# Mutational analysis of a minibinder against an Actinomycetes nitroreductase

The starting design was an 89-residue minibinder modelled against a nitroreductase from Actinomycetes, whose sequence here may cover only one domain.

Target sequence: MNPLRATAVKIGSISWMPNYLPQIVKCDSALQKVTGGRLSLLDIATLPNVTIRVPGRSSGVMRTTRLLAVPDGDDWLIAGSYFGGPKMPQWVFNVRAADSVEISRHQRTWTAVPTELDGDDRADAWQKLRTVWPNFDLYEQRTDRRIPVFRLRPS

Starting design: NDYNGYNFEAELIEIGDGYTIYKVELPAGDEWDDEIPDDAVKEILYIKLERDGDKLTIIFILVDKNGEEFEFIVEEDNFDFAKYFGEDQ

Structure prediction before any mutation:
């Protein structure tokens, strides 16, 4: 286990952590802002991640979101977990409404077609997600809502 | 720039030996709306980025609308500054 990842897990296992997830996400978003997109807490934890850009479902304004993302061949797997919180992340609704999304990673940008997974495809993707970040199981236990899982396939 | 669906107002407020401090205005609450009204209640976040050799320290202090502080600290002893910020930080 990466030493930073182990440290982040210890910090995240403190009893106050679930109660402060919205604050941590705000902090990470602000970190990305002040570093010009160079740094996210995901990078410090050495977790694989991508940036997606997709039009807002209502506004049409391009929205940028940095997400933990697990590679699967040429595809990428993402989940709308919001750390197990009860509220659906807004990017989920935007991705559901989109024909395609832009993905950026390591200064490379490409287009992908999102597919929301169900049944066995979702179960297989979930196992890959939890192998990279075991806390996905904790998030699933925290919430009554079904956590959506998407496959992003390069187009 | 718009990160995680928000257009934050950020200000560099201090530069010192091996560190920078930013003040960031954020909307109060935990909602993730596409649009935030100009008169939305704001919270203040202070971010200190600190470098000591290969050690990165990031200190977050979030002050909510009631003045209550949330603080957490992230440290990485072997951070690759060149990878994320370019050479010769």
């Amino acid at each position: 286990m990466n030493p930073l990842r182990a440290t982040a897990v210890k910090i995240g296992s403190i009893s106050w952590m679930p109660n402060y997830l919205p604050q941590i996400v705000k902090c990470d978003s602000a970190l990305q802002k002040v570093t010009g997109g160079r740094l996210s807490l995901l990078d410090i934890a050495t977790l694989p991640n991508v940036t997606i850009r997709v039009p807002g479902r209502s506004s049409g304004v391009m929205r940028t979101t940095r997400l933990l993302a697990v590679p699967d061949g040429d595809d990428w797997l993402i989940a709308g977990s919001y750390f197990g919180g009860p509220k659906m992340p807004q990017w989920v609704f935007n991705v559901r409404a989109a024909d395609s999304v832009e993905i950026s990673r390591h200064q490379r940008t490409w287009t992908a077609v999102p597919t929301e997974l169900d049944g066995d495809d979702r179960a297989d993707a979930w196992q890959k997600l939890r192998t990279v970040w075991p806390n996905f199981d904790l998030y699933e236990q925290r919430t009554d809502r079904r956590i959506p899982v998407f496959r992003l396939r390069p187009s | 720039n718009d990160y995680n669906g928000y257009n934050f107002e950020a200000e560099l407020i201090e530069i010192g030996d091996g560190y920078t401090i930013y003040k960031v205005e954020l909307p109060a609450g935990d909602e993730w709306d596409d649009e935030i009204p100009d008169d939305a209640v704001k919270e203040i976040l202070y971010i200190k980025l600190e470098r000591d050799g290969d050690k990165l320290t990031i200190i977050f202090i979030l002050v909510d609308k009631n003045g209550e502080e949330f603080e957490f600290i992230v440290e990485e002893d072997n951070f690759d500054f060149a990878k994320y910020f370019g050479e010769d930080q």

The binder laid its strands across the target helix running from P22 to T35. Binder L45, I47, I58, F60 and F72 covered a nonpolar patch including target C27, A30, L31, V34 and L41, while binder E43 formed a salt bridge with target K26. The binder's N-terminal loop lay by target S29, K33 and T64, and its helix rested on target L39.

All structures and binding effects described here were computed, and only experiments could confirm them. Each design was compared with the parent sequence, the best design up to that point, and its mutations were carried forward only if it ranked better. Mutations always refer to the binder.

## Design 1: F72->Y, F79->Y, F85->Y

The design carrying F72->Y, F79->Y and F85->Y ranked worse than the parent sequence. On its strand, binder Y72 kept target I24 and C27 but exchanged L41 for Q23. Binder Y79 stayed on target L39, whereas Y85, in the binder's helix, lost target T35 and L39. The added hydroxyls may have suited these nonpolar surfaces poorly.

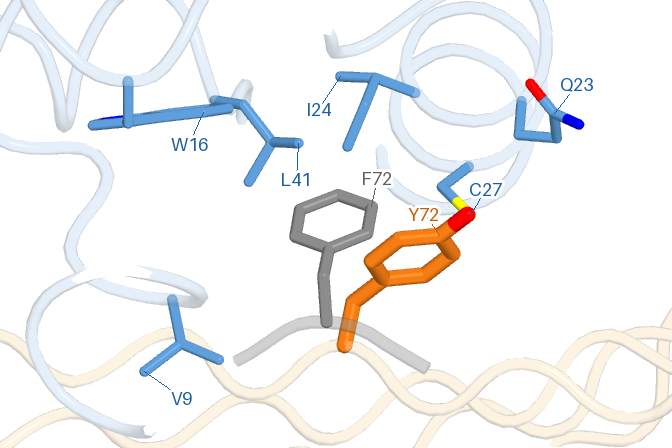
F72->Y is shown near target Q23, I24, C27 and L41, with the old side chain gray, the new one orange and target residues blue. Each close-up shows one of several predicted models, with close polar atoms joined by dashes; a bond that most other predictions lack is treated as absent in the text.

## Design 2: Y3->D, E43->R, L56->A

Together, Y3->D, E43->R and L56->A were predicted to impair binding greatly. Binder D3 gave up the tyrosine's packing against target Q32 and K33, and A56 lost a marginal contact. Binder R43 replaced the acidic partner of target K26 with a like charge, a plausible source of repulsion. The pose shifted, and the backbone hydrogen bonds from binder P27 and G29 to that lysine disappeared.

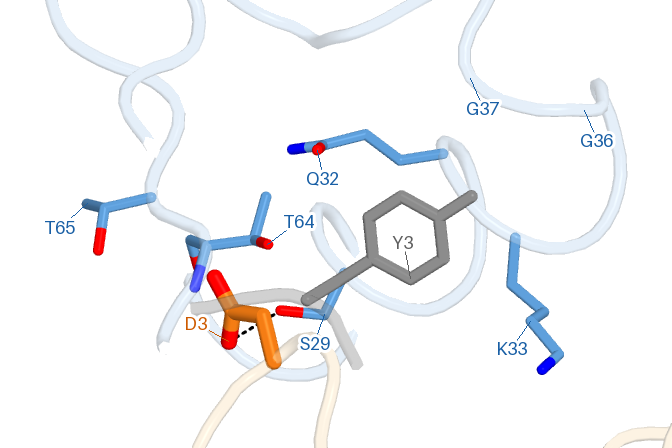
Y3->D is shown near target Q32, K33 and T64.

## Design 3: N1->V, I58->K

With N1->V and I58->K, the design scored far below the parent sequence. No reliable binding mode emerged. Binder N1 had made a backbone hydrogen bond to target K33, and I58 had packed against target L31. Placing a charge against that leucine was the likelier problem, although neither mutation was tested alone.

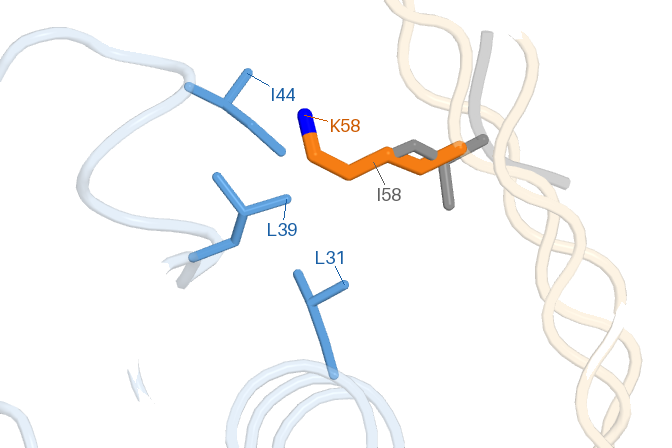
I58->K is shown near target L31, L39 and I44.

## Design 4: F8->R, F60->L, I73->N

The modelled interaction got weaker with F8->R, F60->L and I73->N. Binder F8 had lain across target S29, A30 and K33, but R8 only grazed K33. The smaller binder L60 kept target C27 and L41 while losing L31, and position 73 made no lasting contact in either form. The pose moved, and a new salt bridge from binder D33 to target K87 evidently did not compensate.

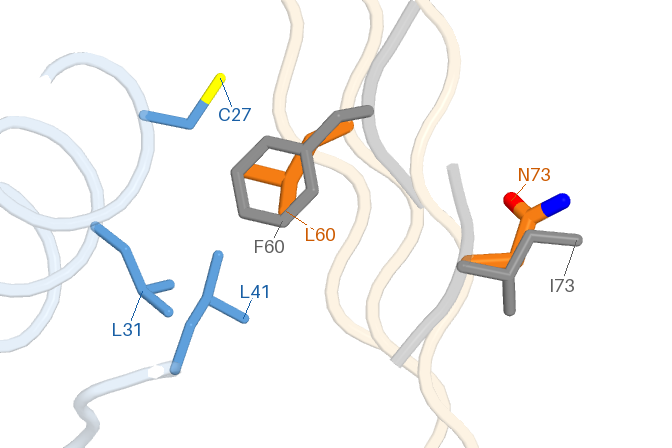
F60->L and I73->N are shown with target C27, L31 and L41.

## Design 5: D34->E, L45->I

D34->E with L45->I ranked about level with the parent sequence. In its loop, binder E34 exchanged a salt bridge and backbone hydrogen bond with target R63 for a hydrogen bond to target N94. Binder I45 retained target C27 and added K26 and A30, so the branched isomer appeared to fit without a net benefit.

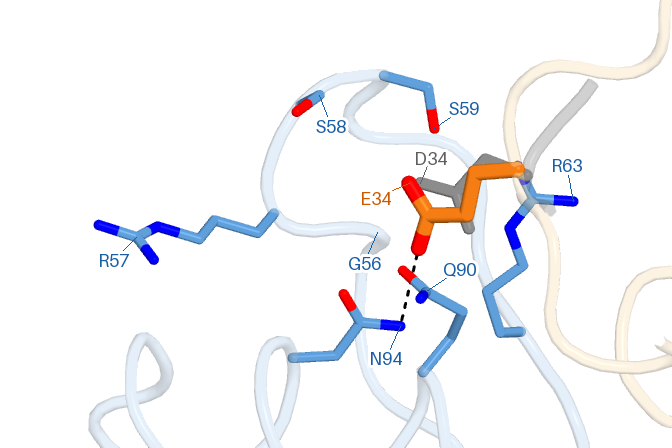
D34->E is shown near target R63, Q90 and N94.

## Design 6: W32->Y, D34->E

Predicted binding was essentially unchanged by W32->Y and D34->E. Binder W32 had only brushed target Q90, whereas Y32 packed against target Y82, K87 and M88 and made a backbone hydrogen bond to Q90. Binder E34 kept the backbone bond to target R63 but not the salt bridge. Extra contacts from this loop therefore did not guarantee a better rank.

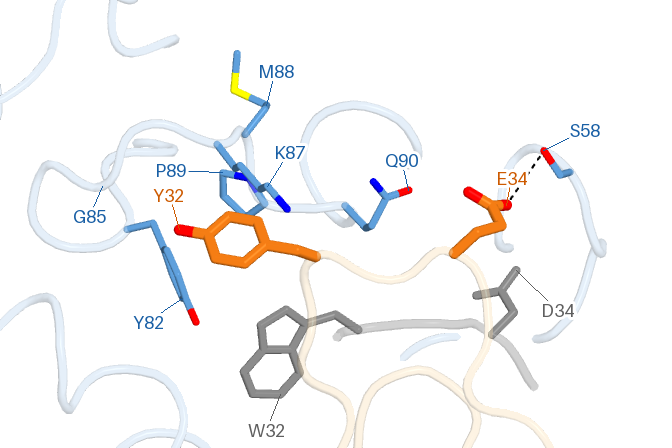
W32->Y and D34->E are shown near target Y82, K87, M88 and Q90, with the old binder laid onto the new pose.

## Design 7: N1->L, E43->A

The combination of N1->L and E43->A ranked far worse. The binder could not be placed with confidence. Alanine could not reproduce the salt bridge from binder E43 to target K26, suggesting, as in design 2, that this acid mattered. A nonpolar residue at the terminus beside target K33 may also have contributed.

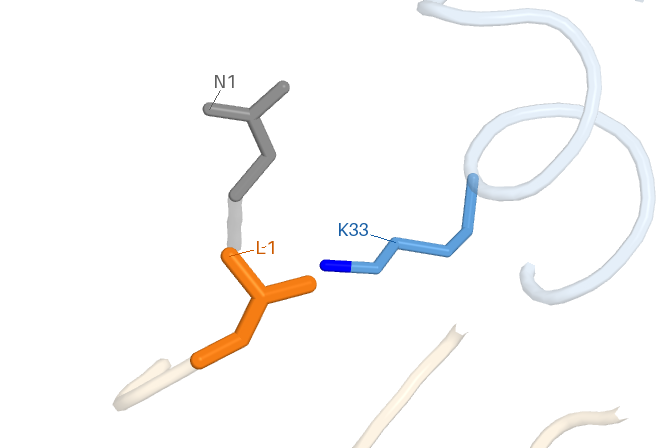
N1->L is shown beside target K33, with the variant laid onto the earlier design's pose.

## Design 8: E31->T, I58->N

E31->T and I58->N were predicted to impair binding severely. The model gave no dependable pose. Binder E31 had made only a glancing contact with target K87, whereas I58 sat on target L31. An amide is costly to bury without hydrogen-bond partners, so this result, like design 3, pointed to a need for a nonpolar residue at binder position 58.

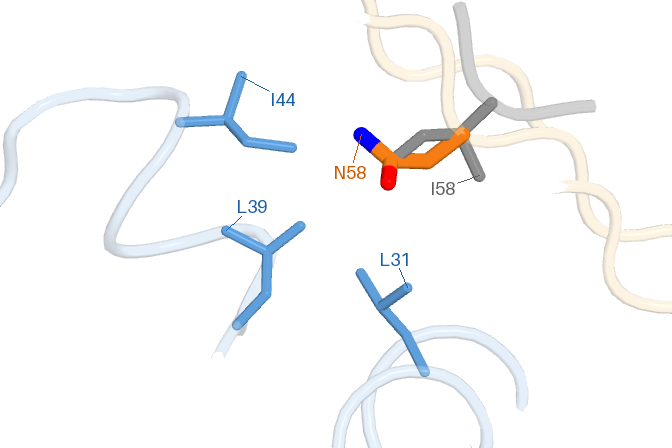
I58->N is shown near target L31, L39 and I44, with the variant laid onto the earlier design's pose.

## Design 9: N1->Q, K83->Y

N1->Q and K83->Y were predicted to improve binding, and this design became the parent sequence. The longer binder Q1 packed against and hydrogen-bonded to target T64, replacing the backbone bond to K33. In the binder's helix, K83 had made no lasting contact, but Y83 reached target H106 with both packing and a hydrogen bond, which a tyrosine's ring and hydroxyl are suited to provide. Either mutation could have produced the gain.

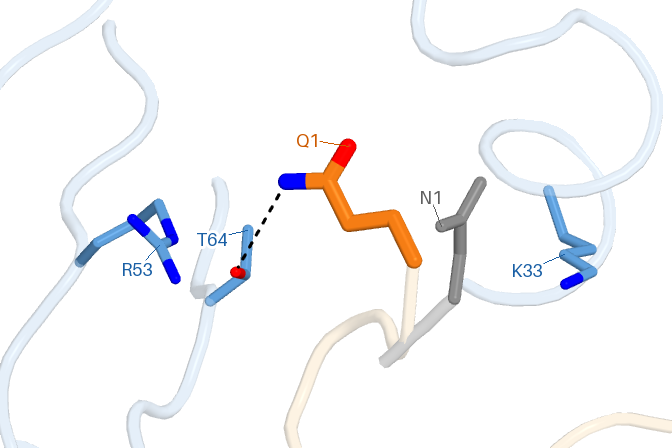
N1->Q is shown near target K33, R53 and T64.

## Design 10: Y22->H, L26->R, D30->N

After Y22->H, L26->R and D30->N, the design scored far below the parent sequence. Its placement on the target was uncertain. Binder Y22, L26 and D30 had packed against target V34, K26 and P22, respectively. The mutations added a positive charge and removed a negative one near target K26, which may have disfavored the approach, and histidine offered target V34 a smaller, more polar ring.

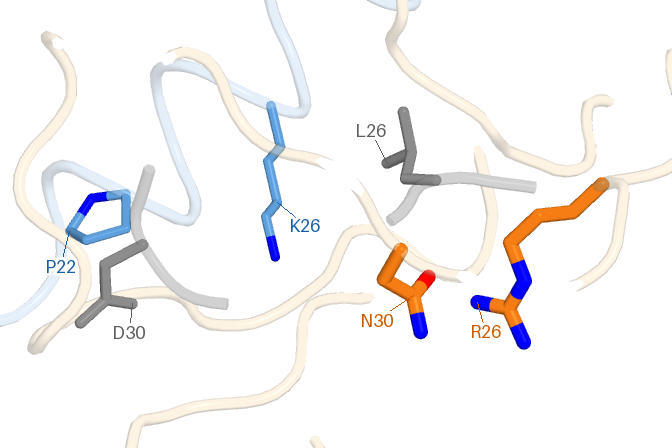
L26->R and D30->N are shown near target P22 and K26, with the variant laid onto the earlier design's pose.

## Design 11: F8->Y, F79->V, Y84->R

The modelled interaction became much weaker with F8->Y, F79->V and Y84->R. Binder Y8 retained target S29 and K33 and added A30. The shorter binder V79, however, no longer reached target L39 or I44, and R84 kept target L39 but lost D43 despite its complementary charge. The pose shifted, possibly because aromatic cover around target L39 had been removed.

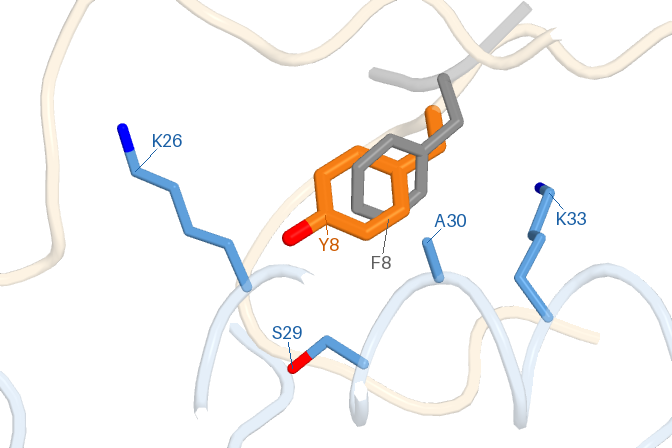
F8->Y is shown near target K26, S29, A30 and K33.

## Design 12: D33->N, D34->E, L62->Q

D33->N, D34->E and L62->Q left the ranking about the same. Binder N33 moved from target Q90 to K87, and E34 lost its bonds to target R63, again without a net penalty. Binder Q62 packed against target Q23 as the leucine had, consistent with a polar edge that accepted either side chain.

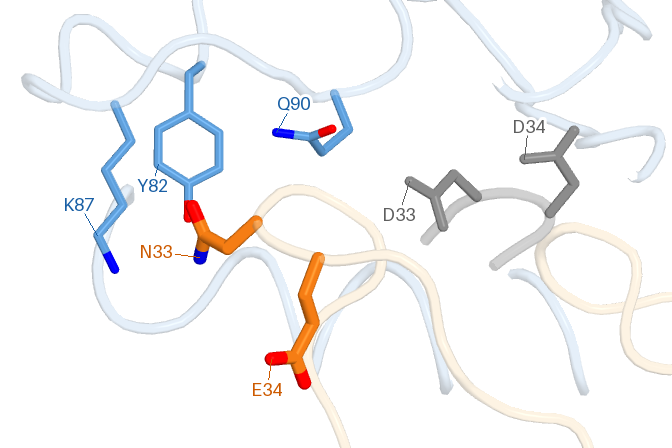
D33->N and D34->E are shown near target Y82, K87 and Q90, with the old binder laid onto the new pose.

## Design 13: F8->Y, F72->N

The design with F8->Y and F72->N ranked far worse. No convincing complex was predicted. Binder F72 had covered target L41, and a small polar amide probably could not replace that ring. However, F8->Y, beside target S29 and K33, had also been part of a large decline in design 11 and could not be excluded as a cause.

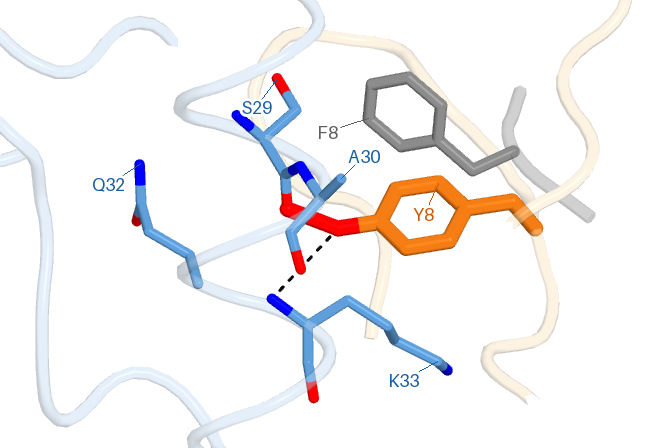
F8->Y is shown near target S29, A30, Q32 and K33.

## Design 14: F8->D, F60->I

With F8->D and F60->I, the design scored on a par with the parent sequence. Binder D8 lost the packing against target S29 and K33, and I60 kept only target C27, giving up L31 and L41. In the shifted pose, binder Y6 reached target Q32 and G37, and binder D30 hydrogen-bonded to target Y82. These gains may have offset the losses, but the contacts did not clearly explain the contrast with design 4.

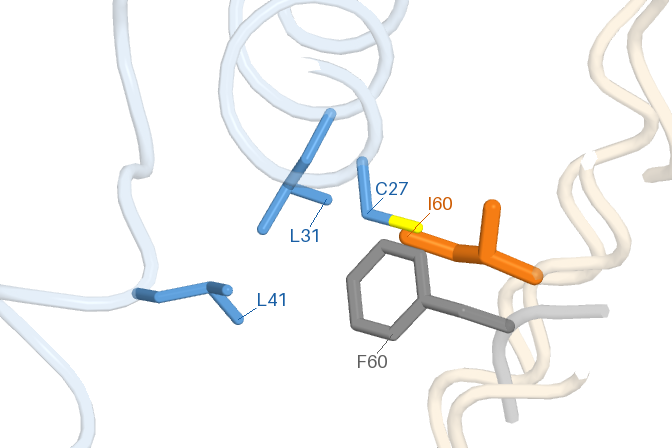
F60->I is shown near target C27, L31 and L41.

## Design 15: G29->Q, I58->L, F70->N

Predicted binding held steady with G29->Q, I58->L and F70->N. Binder L58 preserved the packing against target L31, supporting the inference that nonpolar character mattered there. Binder Q29 lost the backbone hydrogen bond to target K26, and N70 only skimmed target Q23, where phenylalanine had also covered Y20 and I24. Both of these contacts seemed dispensable in this combination.

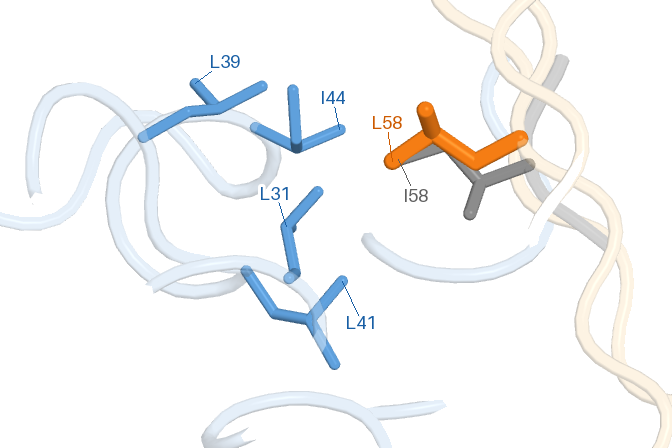
I58->L is shown near target L31, L39, L41 and I44.

## Design 16: E31->A, W32->Y, E76->K

E31->A, W32->Y and E76->K made the modelled interaction stronger, and all were retained. Binder A31 lost a faint contact with target K87, and Y32 only grazed that lysine, whereas W32 had engaged target V25 and Y82. On its strand, binder K76 left target L4 to pack against I44 and hydrogen-bond to T46, a pairing suited to lysine's long aliphatic stem and polar tip. Binder Y6 also gained target K26. K76 was a plausible source of the improvement, but it was not tested alone.

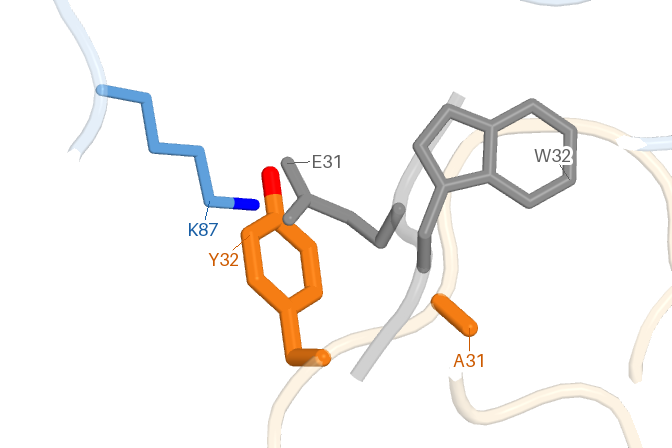
E31->A and W32->Y are shown near target K87, with the old binder laid onto the new pose.

## Final design and the preferences of the target

Design 16 was the best overall, ranking better than the starting design and having a confidently predicted interface. It carried N1->Q, E31->A, W32->Y, E76->K and K83->Y, although Q1 no longer held its contact with target T64.

Final sequence: QDYNGYNFEAELIEIGDGYTIYKVELPAGDAYDDEIPDDAVKEILYIKLERDGDKLTIIFILVDKNGEEFEFIVEKDNFDFAYYFGEDQ

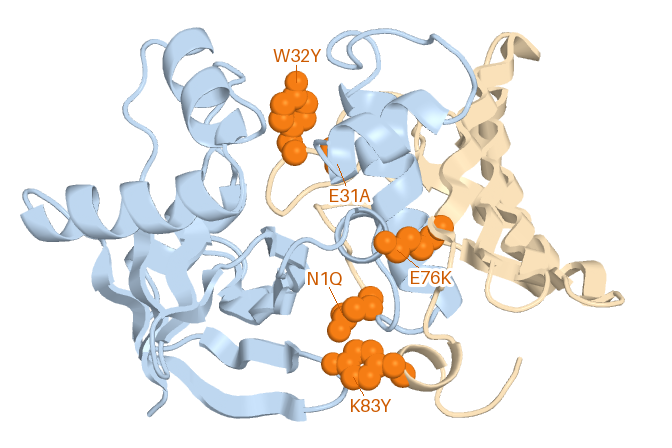
The whole final complex is shown with the target pale blue, the binder pale orange and side chains that differ from the start as orange spheres.

Because every design combined mutations, the positional preferences remained inferences. The predictions favored a nonpolar sheet face over target C27, L31, L41 and I44, with isoleucine or leucine at binder position 58 and phenylalanine at 72. They also favored an acid at binder position 43 opposite target K26, and the original aromatics at binder positions 79, 84 and 85 around target R38 and L39. At the rim, the better designs added binder Y83 against target H106 and binder K76 against target I44 and T46.

Binder positions 32 to 34, 62 and 70 appeared tolerant, and positions 8 and 60 gave mixed results. The predictions disfavored polar or charged side chains against target L31 and L41, positive charge near target K26, and loss of the salt bridge to that lysine.